Our target is the DinB-like domain-containing protein from Entotheonella.

Target sequence: MVQPEAFLVMVNNALDGMLRILEELGDDRVNQRPDLPEANSPYIIMAHCVGLTHYWIGRVCAGRPYARDRDGEFRAHGSLAEMQQAVRDLQGHLAEDIKQVKIDQPAAGELDGRHQDLHHLKQGDFLMRCFKELAQHHGHMDITRDILQRG

Starting minibinder sequence: MSEETYEKNKEIAYAYMEYLSEDDRKIVEDFIDSGVLKENGEKVRQIVENFNFEAMIKEFTISYEGKDFVIRGSLRFIYKMLFLFNILLQ

Backbone model:
């Protein structure tokens, strides 16, 4: 059984690690997209992670209103400073969200239509799903950084 | 999963694997060559989706029919491996 506060440490470490990759790349490269299948810019990957974390932890687990524009995440473009602010704003929300999480209770907020088959799962399951997605996307961003630095 | 889908997914994954270190690439290649993903993709997917990241575990084991596939590495390698497994299993 996952402890919400310990889980938040893991989430923030993943978010911080990805933001550090963007900082390493700098404004010159954060919006570049490798020429590979399934590729997204590091900025898009980060925007998608910000959105999914607001969704899973903020809306679904904590009941905080959040209107997700998932398609817009995959069109995201901007400066490093703008994304740094977005990550900091997310982390501020998460600090309060985690206090509302009850891991053995069902979703506190509405699931997207694409997730309606998951309504039987509990908040602890959604936290784990969120972190799995963050870890996977962190790996995507690590490889993307390596690609962009070689080219 | 069909043979054609698996081979396509493998080609995509190998394109990304060109950017791994030689040691990390070998680990992933050995796992792919074991055949466990082709024969047992849904079981591997469930193990990945239920993986406990609590306490920053740096070891990942997939068990099937008395065989263990243990993947050890830095946390950053484990994250890269999860991305590659997502490609292979899509």

Every structure and outcome here is computed, and nothing about binding has been measured.

## Mutant 1: E59S

We begin with E59S, and predicted affinity rises. Position 59 is in the binder's third helix, where neither glutamate nor serine keeps in touch with the target. Elsewhere, binder F83 even loses its contact with target G139, so the contacts don't explain the gain. We carry E59S forward.

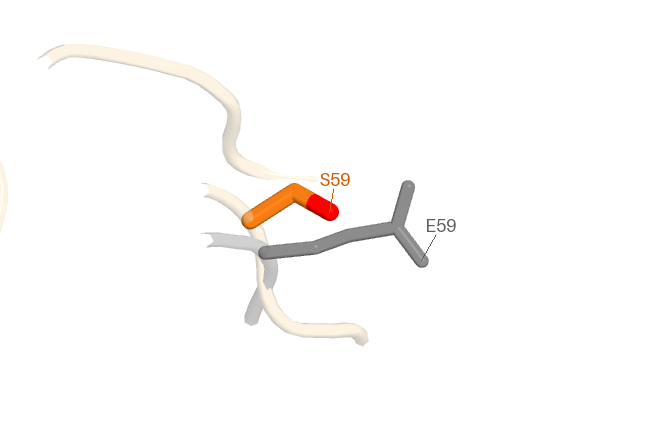
E59S, with the old side chain gray and the new one orange; target residues, blue in close-ups, are too distant to appear here. In every panel, a dashed line is a polar contact in that particular model; the discussion ignores those that don't recur across predictions.

## Mutant 2: E49D, T61Y, Y79Q

Now take E49D, T61Y and Y79Q together. By the model, this mutant is far less likely to bind. Beforehand, binder E49 just grazes target K132, binder T61 has no lasting contact, and Y79, on the binder's fourth helix, lies against target A135 and H138. Losing that aromatic ring is a plausible cause, but the mutant can't be placed reliably on the target, and we can't separate the changes. We keep none.

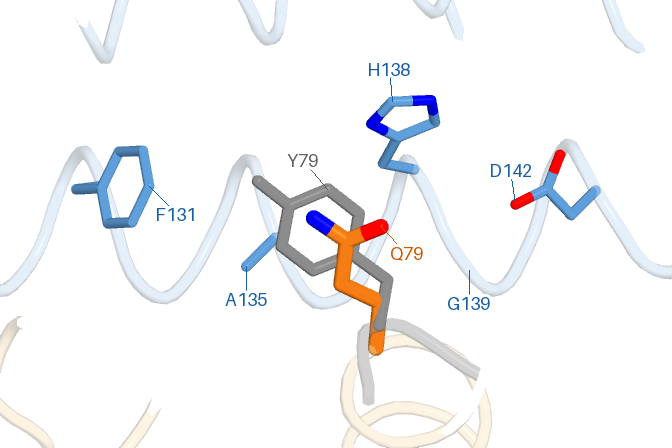
Y79Q, with target F131, A135, H138, G139 and D142.

## Mutant 3: Y16W, Y79E

With Y16W and Y79E, predicted binding is about the same. In the binder's first helix, Y16 rests on target L36, I143 and I147 and hydrogen-bonds to the backbone of P37 and A39. Tryptophan gives up the bond to A39, keeps the rest, and adds packing against target A39 and H140. Binder Y19 also reaches target L36.

Binder E79 still touches target A135 and H138 and gains a hydrogen bond to the histidine, but it brings negative charge near target D142. The salt bridge from binder K80 to target D146 also goes. Gains and losses may cancel, and the best design so far stands.

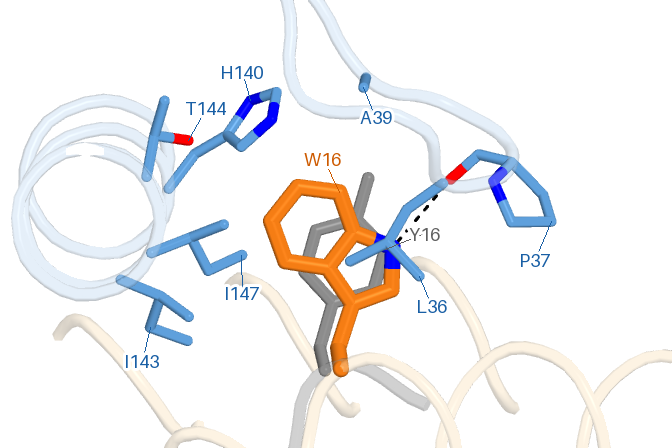
Y16W among target L36, P37, A39, H140, I143 and I147.

## Mutant 4: I12Y, L20M, E54R

Next come I12Y, L20M and E54R, and predicted affinity falls sharply. Each original residue touches the target: binder I12 meets target P37, the binder's loop residue L20 meets target I143, and binder E54 meets target V2. Longer or bulkier replacements may not fit, but the model finds no dependable arrangement for us to inspect. We drop all three.

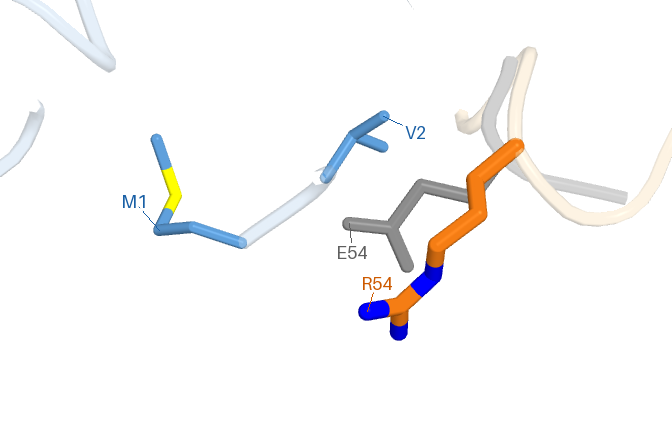
E54R beside target M1 and V2.

## Mutant 5: Y16W, N86H

Pair Y16W with N86H, and predicted binding is stronger. Binder W16 again spreads over target L36, A39, H140, I143 and I147, holding the backbone hydrogen bond to P37. On the binder's fourth helix, H86 leans on target Q136 just as asparagine does. A larger ring covering a mostly nonpolar patch is an appealing explanation, though neither change is tested alone. Both join E59S in the best design so far.

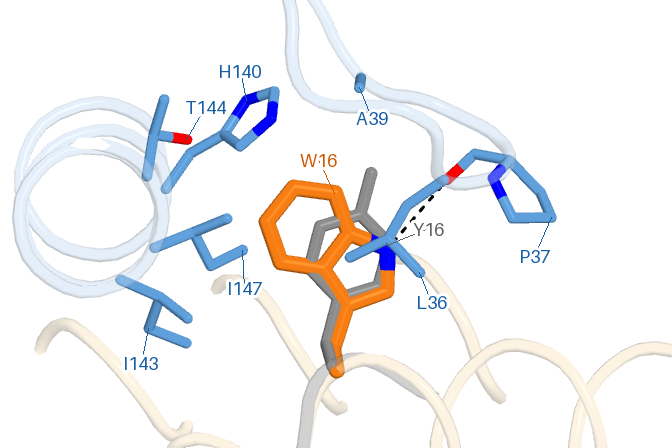
Y16W, with target L36, P37, A39, H140, I143 and I147 around it.

## Mutant 6: M56F

M56F leaves predicted affinity essentially level. Methionine, in the binder's third helix, touches target M10, and phenylalanine reaches target F131 as well. Notice that an added contact need not improve a design. We stay with methionine.

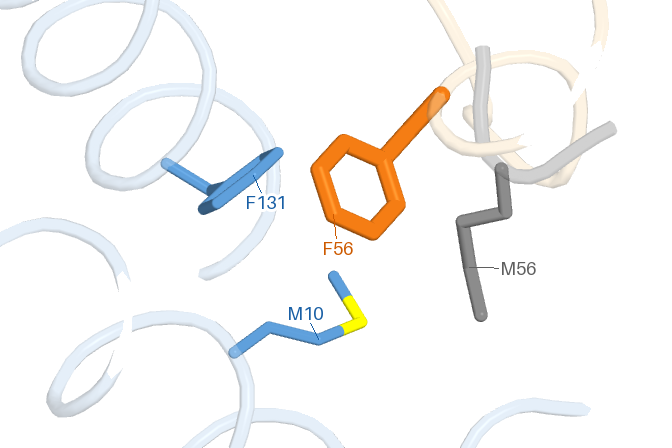
M56F near target M10 and F131.

## Mutant 7: A55V, F60E

What about A55V with F60E? The model makes this mutant less likely to bind. Both positions are in the binder's third helix, and neither engages the target before or after. Elsewhere, binder E49 and F83 pick up target K132 and G139 respectively, while binder I87 lets go of target E38. These shifts offer no clear explanation, and we set the pair aside.

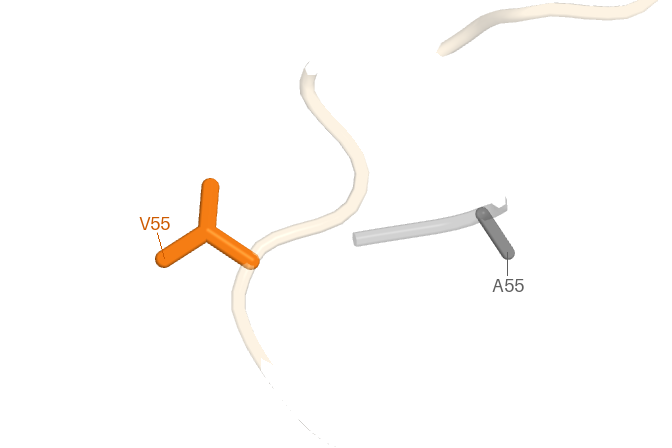
A55V, with the old binder laid onto the new pose and no target residue close enough to draw.

## Mutant 8: I12M, Y19M, R76H

Combining I12M, Y19M and R76H makes predicted binding much weaker. Binder position 12 loses target P37. At binder position 19, methionine keeps the tyrosine's contacts with target I147 and R150 and adds D146. On the binder's fourth helix, R76 lies against target H138 and forms a salt bridge with D142, albeit near the positive R145; histidine only brushes H138 and D142.

Binder W16 also loses its hydrogen bond, and binder L20 and I87 lose packing, though binder L84 gains target I143. The damage could have several sources, and nothing is kept.

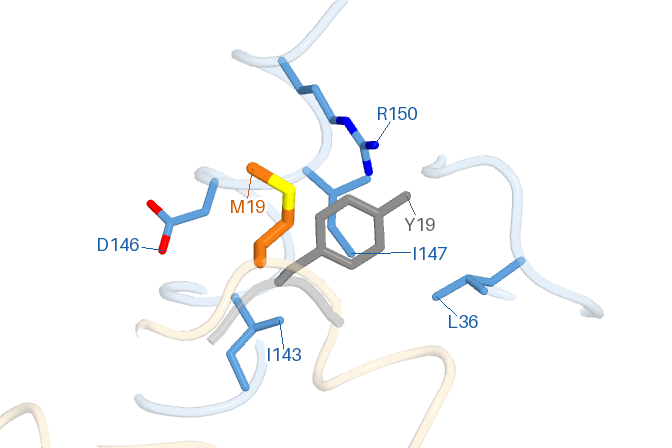
Y19M, with target L36, I143, D146, I147 and R150.

## Mutant 9: F51W, R76V

With F51W and R76V, predicted affinity falls a long way. In the binder's third helix, F51 rests on target K132, whereas tryptophan rests on target F131. Valine at binder position 76 loses target H138 and the salt bridge, and scarcely reaches D142. Both mutants that replace this arginine fare badly, which suggests its reach and charge matter, although other changes accompany it each time. We retain F51 and R76.

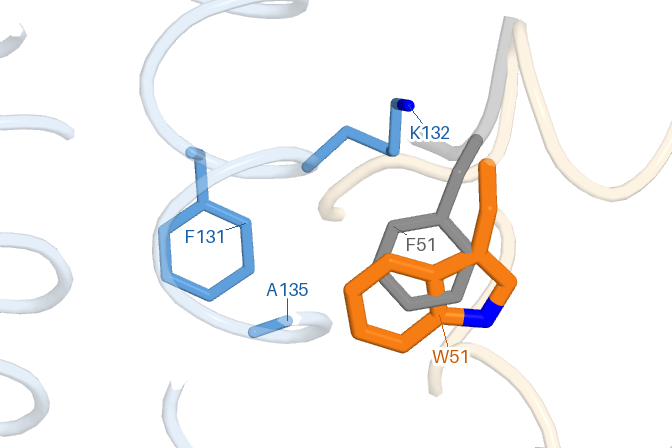
F51W beside target F131, K132 and A135.

## Mutant 10: I12T, N52A, F60E

Here we have I12T, N52A and F60E, and the design is more likely to bind, by the model. Binder T12 preserves the contact with target P37. Binder position 52 trades a glancing touch on target M128 for one on F131, and binder position 60 still has no lasting contact.

Around them, binder E49, F83 and L84 gain packing on target K132, G139 and I143 respectively, while binder L82 leaves target A135 and Q136. Perhaps the binder settles more favorably, but no single change can take the credit. All three enter the best design so far.

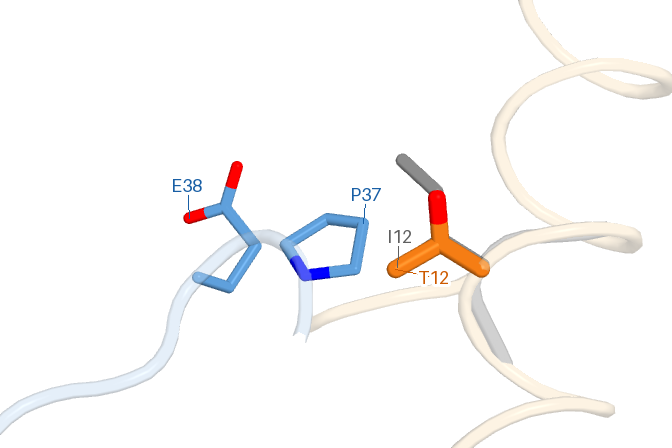
I12T next to target P37 and E38.

## Mutant 11: V48A

V48A makes no real difference to predicted binding. Neither side chain at this third-helix position holds on to the target. Binder A52 settles against target F131, while binder R76 loses its packing on target D142. The smaller residue seems tolerated, but it isn't carried forward.

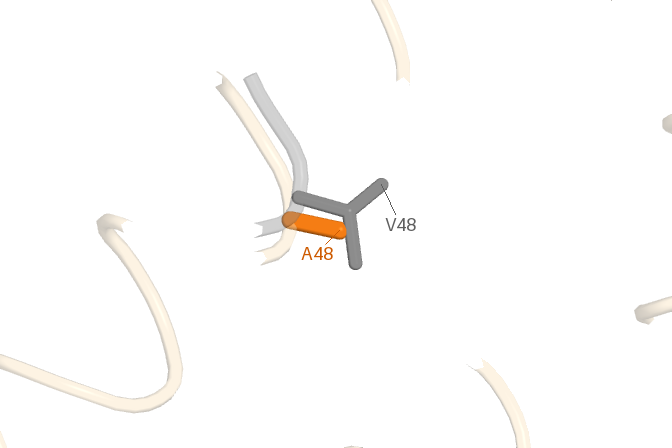
V48A, with no target residue near enough to show.

## Mutant 12: E49D, F51I, M56F

Put E49D, F51I and M56F into the binder's third helix, and predicted affinity falls. Aspartate keeps the glutamate's packing and salt bridge with target K132. Binder F51 and M56 have no persistent contacts in the best design so far; isoleucine adds none, while F56 reaches target M10 and N13. Binder L82 also regains target A135. The contacts don't account for this decline, and we discard the set.

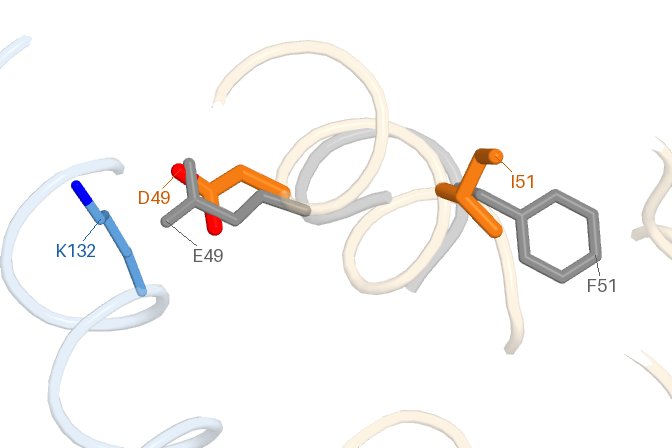
E49D and F51I, with target K132.

## Mutant 13: M56F, Y79E

M56F together with Y79E gives weaker predicted binding. This time binder F56 finds no steady partner. Binder E79 keeps target A135 and H138 and hydrogen-bonds to H138, but again sits near the negative D142. Binder R76 and F83 lose packing on target D142 and G139 respectively, while binder L82 gains target Q136. Charge repulsion may contribute, and neither change stays.

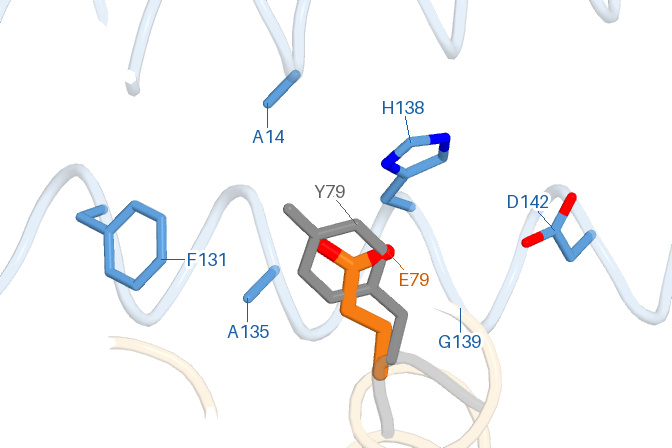
Y79E among target A14, F131, A135, H138, G139 and D142.

## Mutant 14: Y79E

Now Y79E comes alone, and by the model the mutant is less likely to bind. The glutamate makes the same hydrogen bond to target H138, with the same proximity to D142. Binder F83 and L84 lose target G139 and I143 respectively, and binder L82 gains target Q136.

Here we can assign the cost to one change. A reasonable inference is that this site prefers an aromatic ring, which also fits the Y79Q mutant, and that negative charge adds a penalty. In mutant 3, Y16W may have offset that cost. Tyrosine stays.

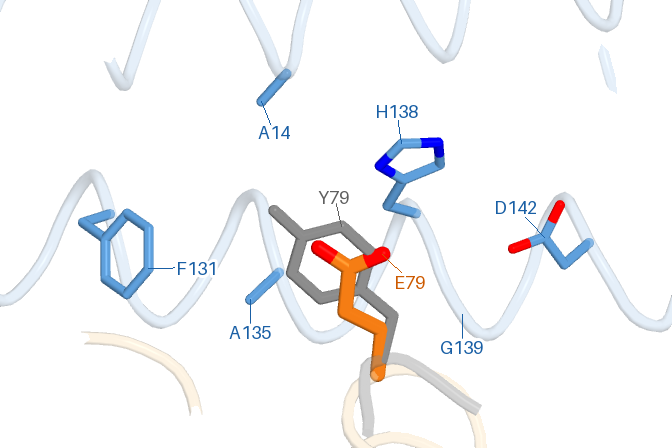
Y79E, with target residues including A135, H138 and D142.

## Mutant 15: L20K, F83L

With L20K and F83L, predicted binding is far weaker. In the best design so far, binder L20 and F83 converge on target I143, and F83 also covers target G139 and H140. The mutant has no trustworthy placement, so we can only infer that a charge beside this nonpolar patch, the loss of the ring, or both, spoil the fit. We take neither change.

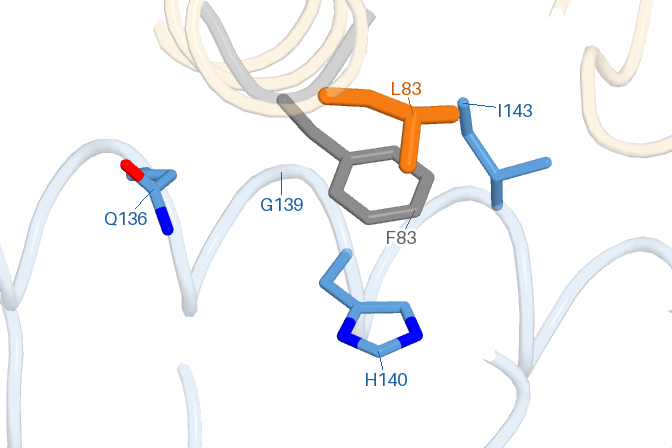
F83L, with the mutant laid onto the earlier design's pose beside target Q136, G139, H140 and I143.

## Mutant 16: A55V

Try A55V by itself, and predicted affinity falls. Neither residue makes a lasting target contact, so the interface gives us no explanation. Valine branches close to the backbone and generally suits helices less well than alanine, which might matter here and in mutant 7. We keep alanine.

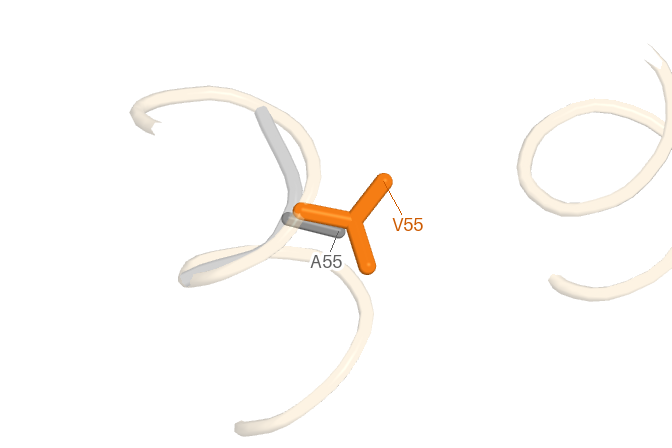
A55V, with no target residue within drawing distance.

## Mutant 17: I57F

I57F weakens predicted binding. This is another third-helix position where neither the old nor the new side chain engages the target. The ring could disturb the binder's own packing, but that is conjecture. Isoleucine remains.

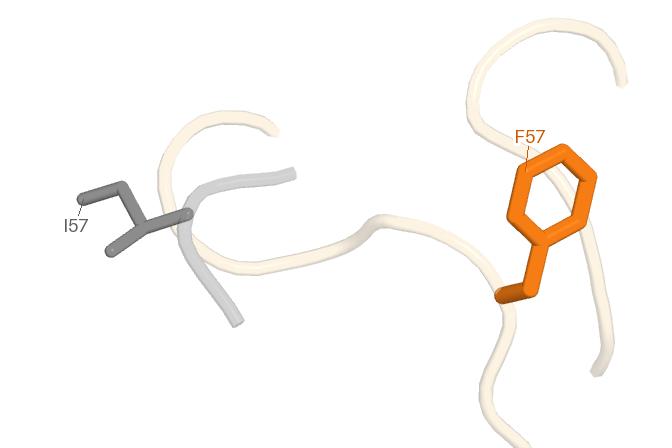
I57F, with the old binder laid onto the new pose and no target residue close enough to appear.

## Mutant 18: F53K, A55V, M56F

With F53K, A55V and M56F, the model finds the design much less likely to bind. Binder F53 nestles among target V2, F7, M10, M128 and F131, a hydrophobic cluster, and lysine retains only M10 and M128. Binder positions 55 and 56 have no stable contacts either way. Exchanging a ring for a charge in that cluster probably hurts, though A55V carries a cost of its own. None of these is kept.

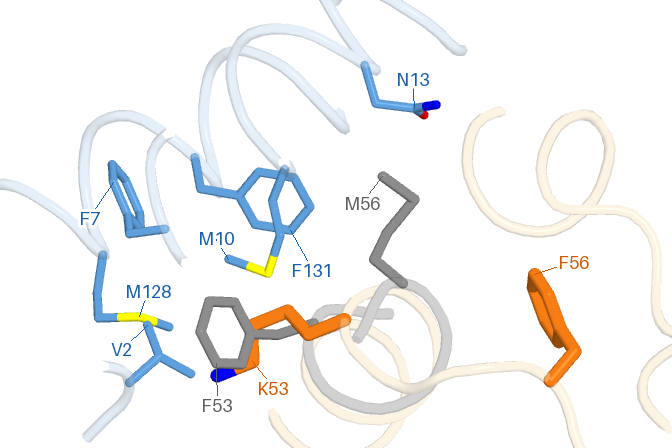
F53K and M56F, with target V2, F7, M10, N13, M128 and F131.

## What the predictions favor

The overall best is mutant 10, carrying I12T, Y16W, N52A, E59S, F60E and N86H. Its predicted binding is far stronger than the starting design's, and its interface is modelled with confidence.

Final sequence: MSEETYEKNKETAYAWMEYLSEDDRKIVEDFIDSGVLKENGEKVRQIVENFAFEAMIKSETISYEGKDFVIRGSLRFIYKMLFLFHILLQ

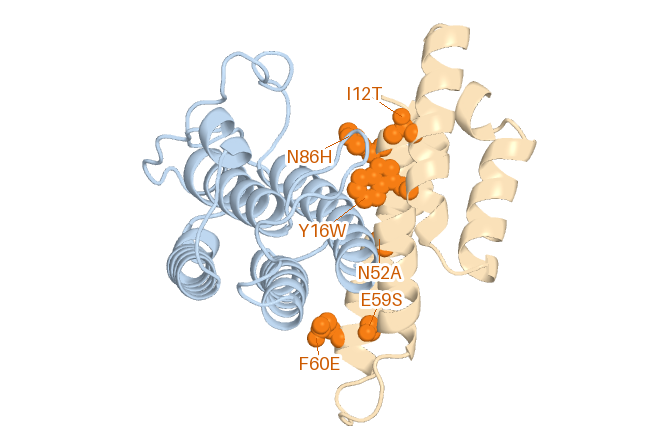
The whole final complex, with the target pale blue, the binder pale orange, and side chains that differ from the start as orange spheres.

So what does this target want? The predictions favor large nonpolar side chains on two patches. Around target I143 and I147, the binder supplies aromatic W16, Y19 and F83, supported by L20 and L84, with W16 also hydrogen-bonding to the backbone of target P37. At the cluster around target F7, M10 and F131, it supplies F53. The predictions also prefer tyrosine at binder position 79, against target A135 and H138.

Around those patches, the favored design matches charges: binder R76 and K80 face target D142 and D146, and binder E49 pairs with target K132. Binder T12, H86 and I87 add contacts with target P37, Q136 and E38 respectively.

The predictions argue against glutamate at binder position 79 and, less directly, against lysine at 20 or 53 and shorter side chains at 76 or 83. They also disfavor valine at binder position 55 and phenylalanine at 57, even though neither holds on to the target.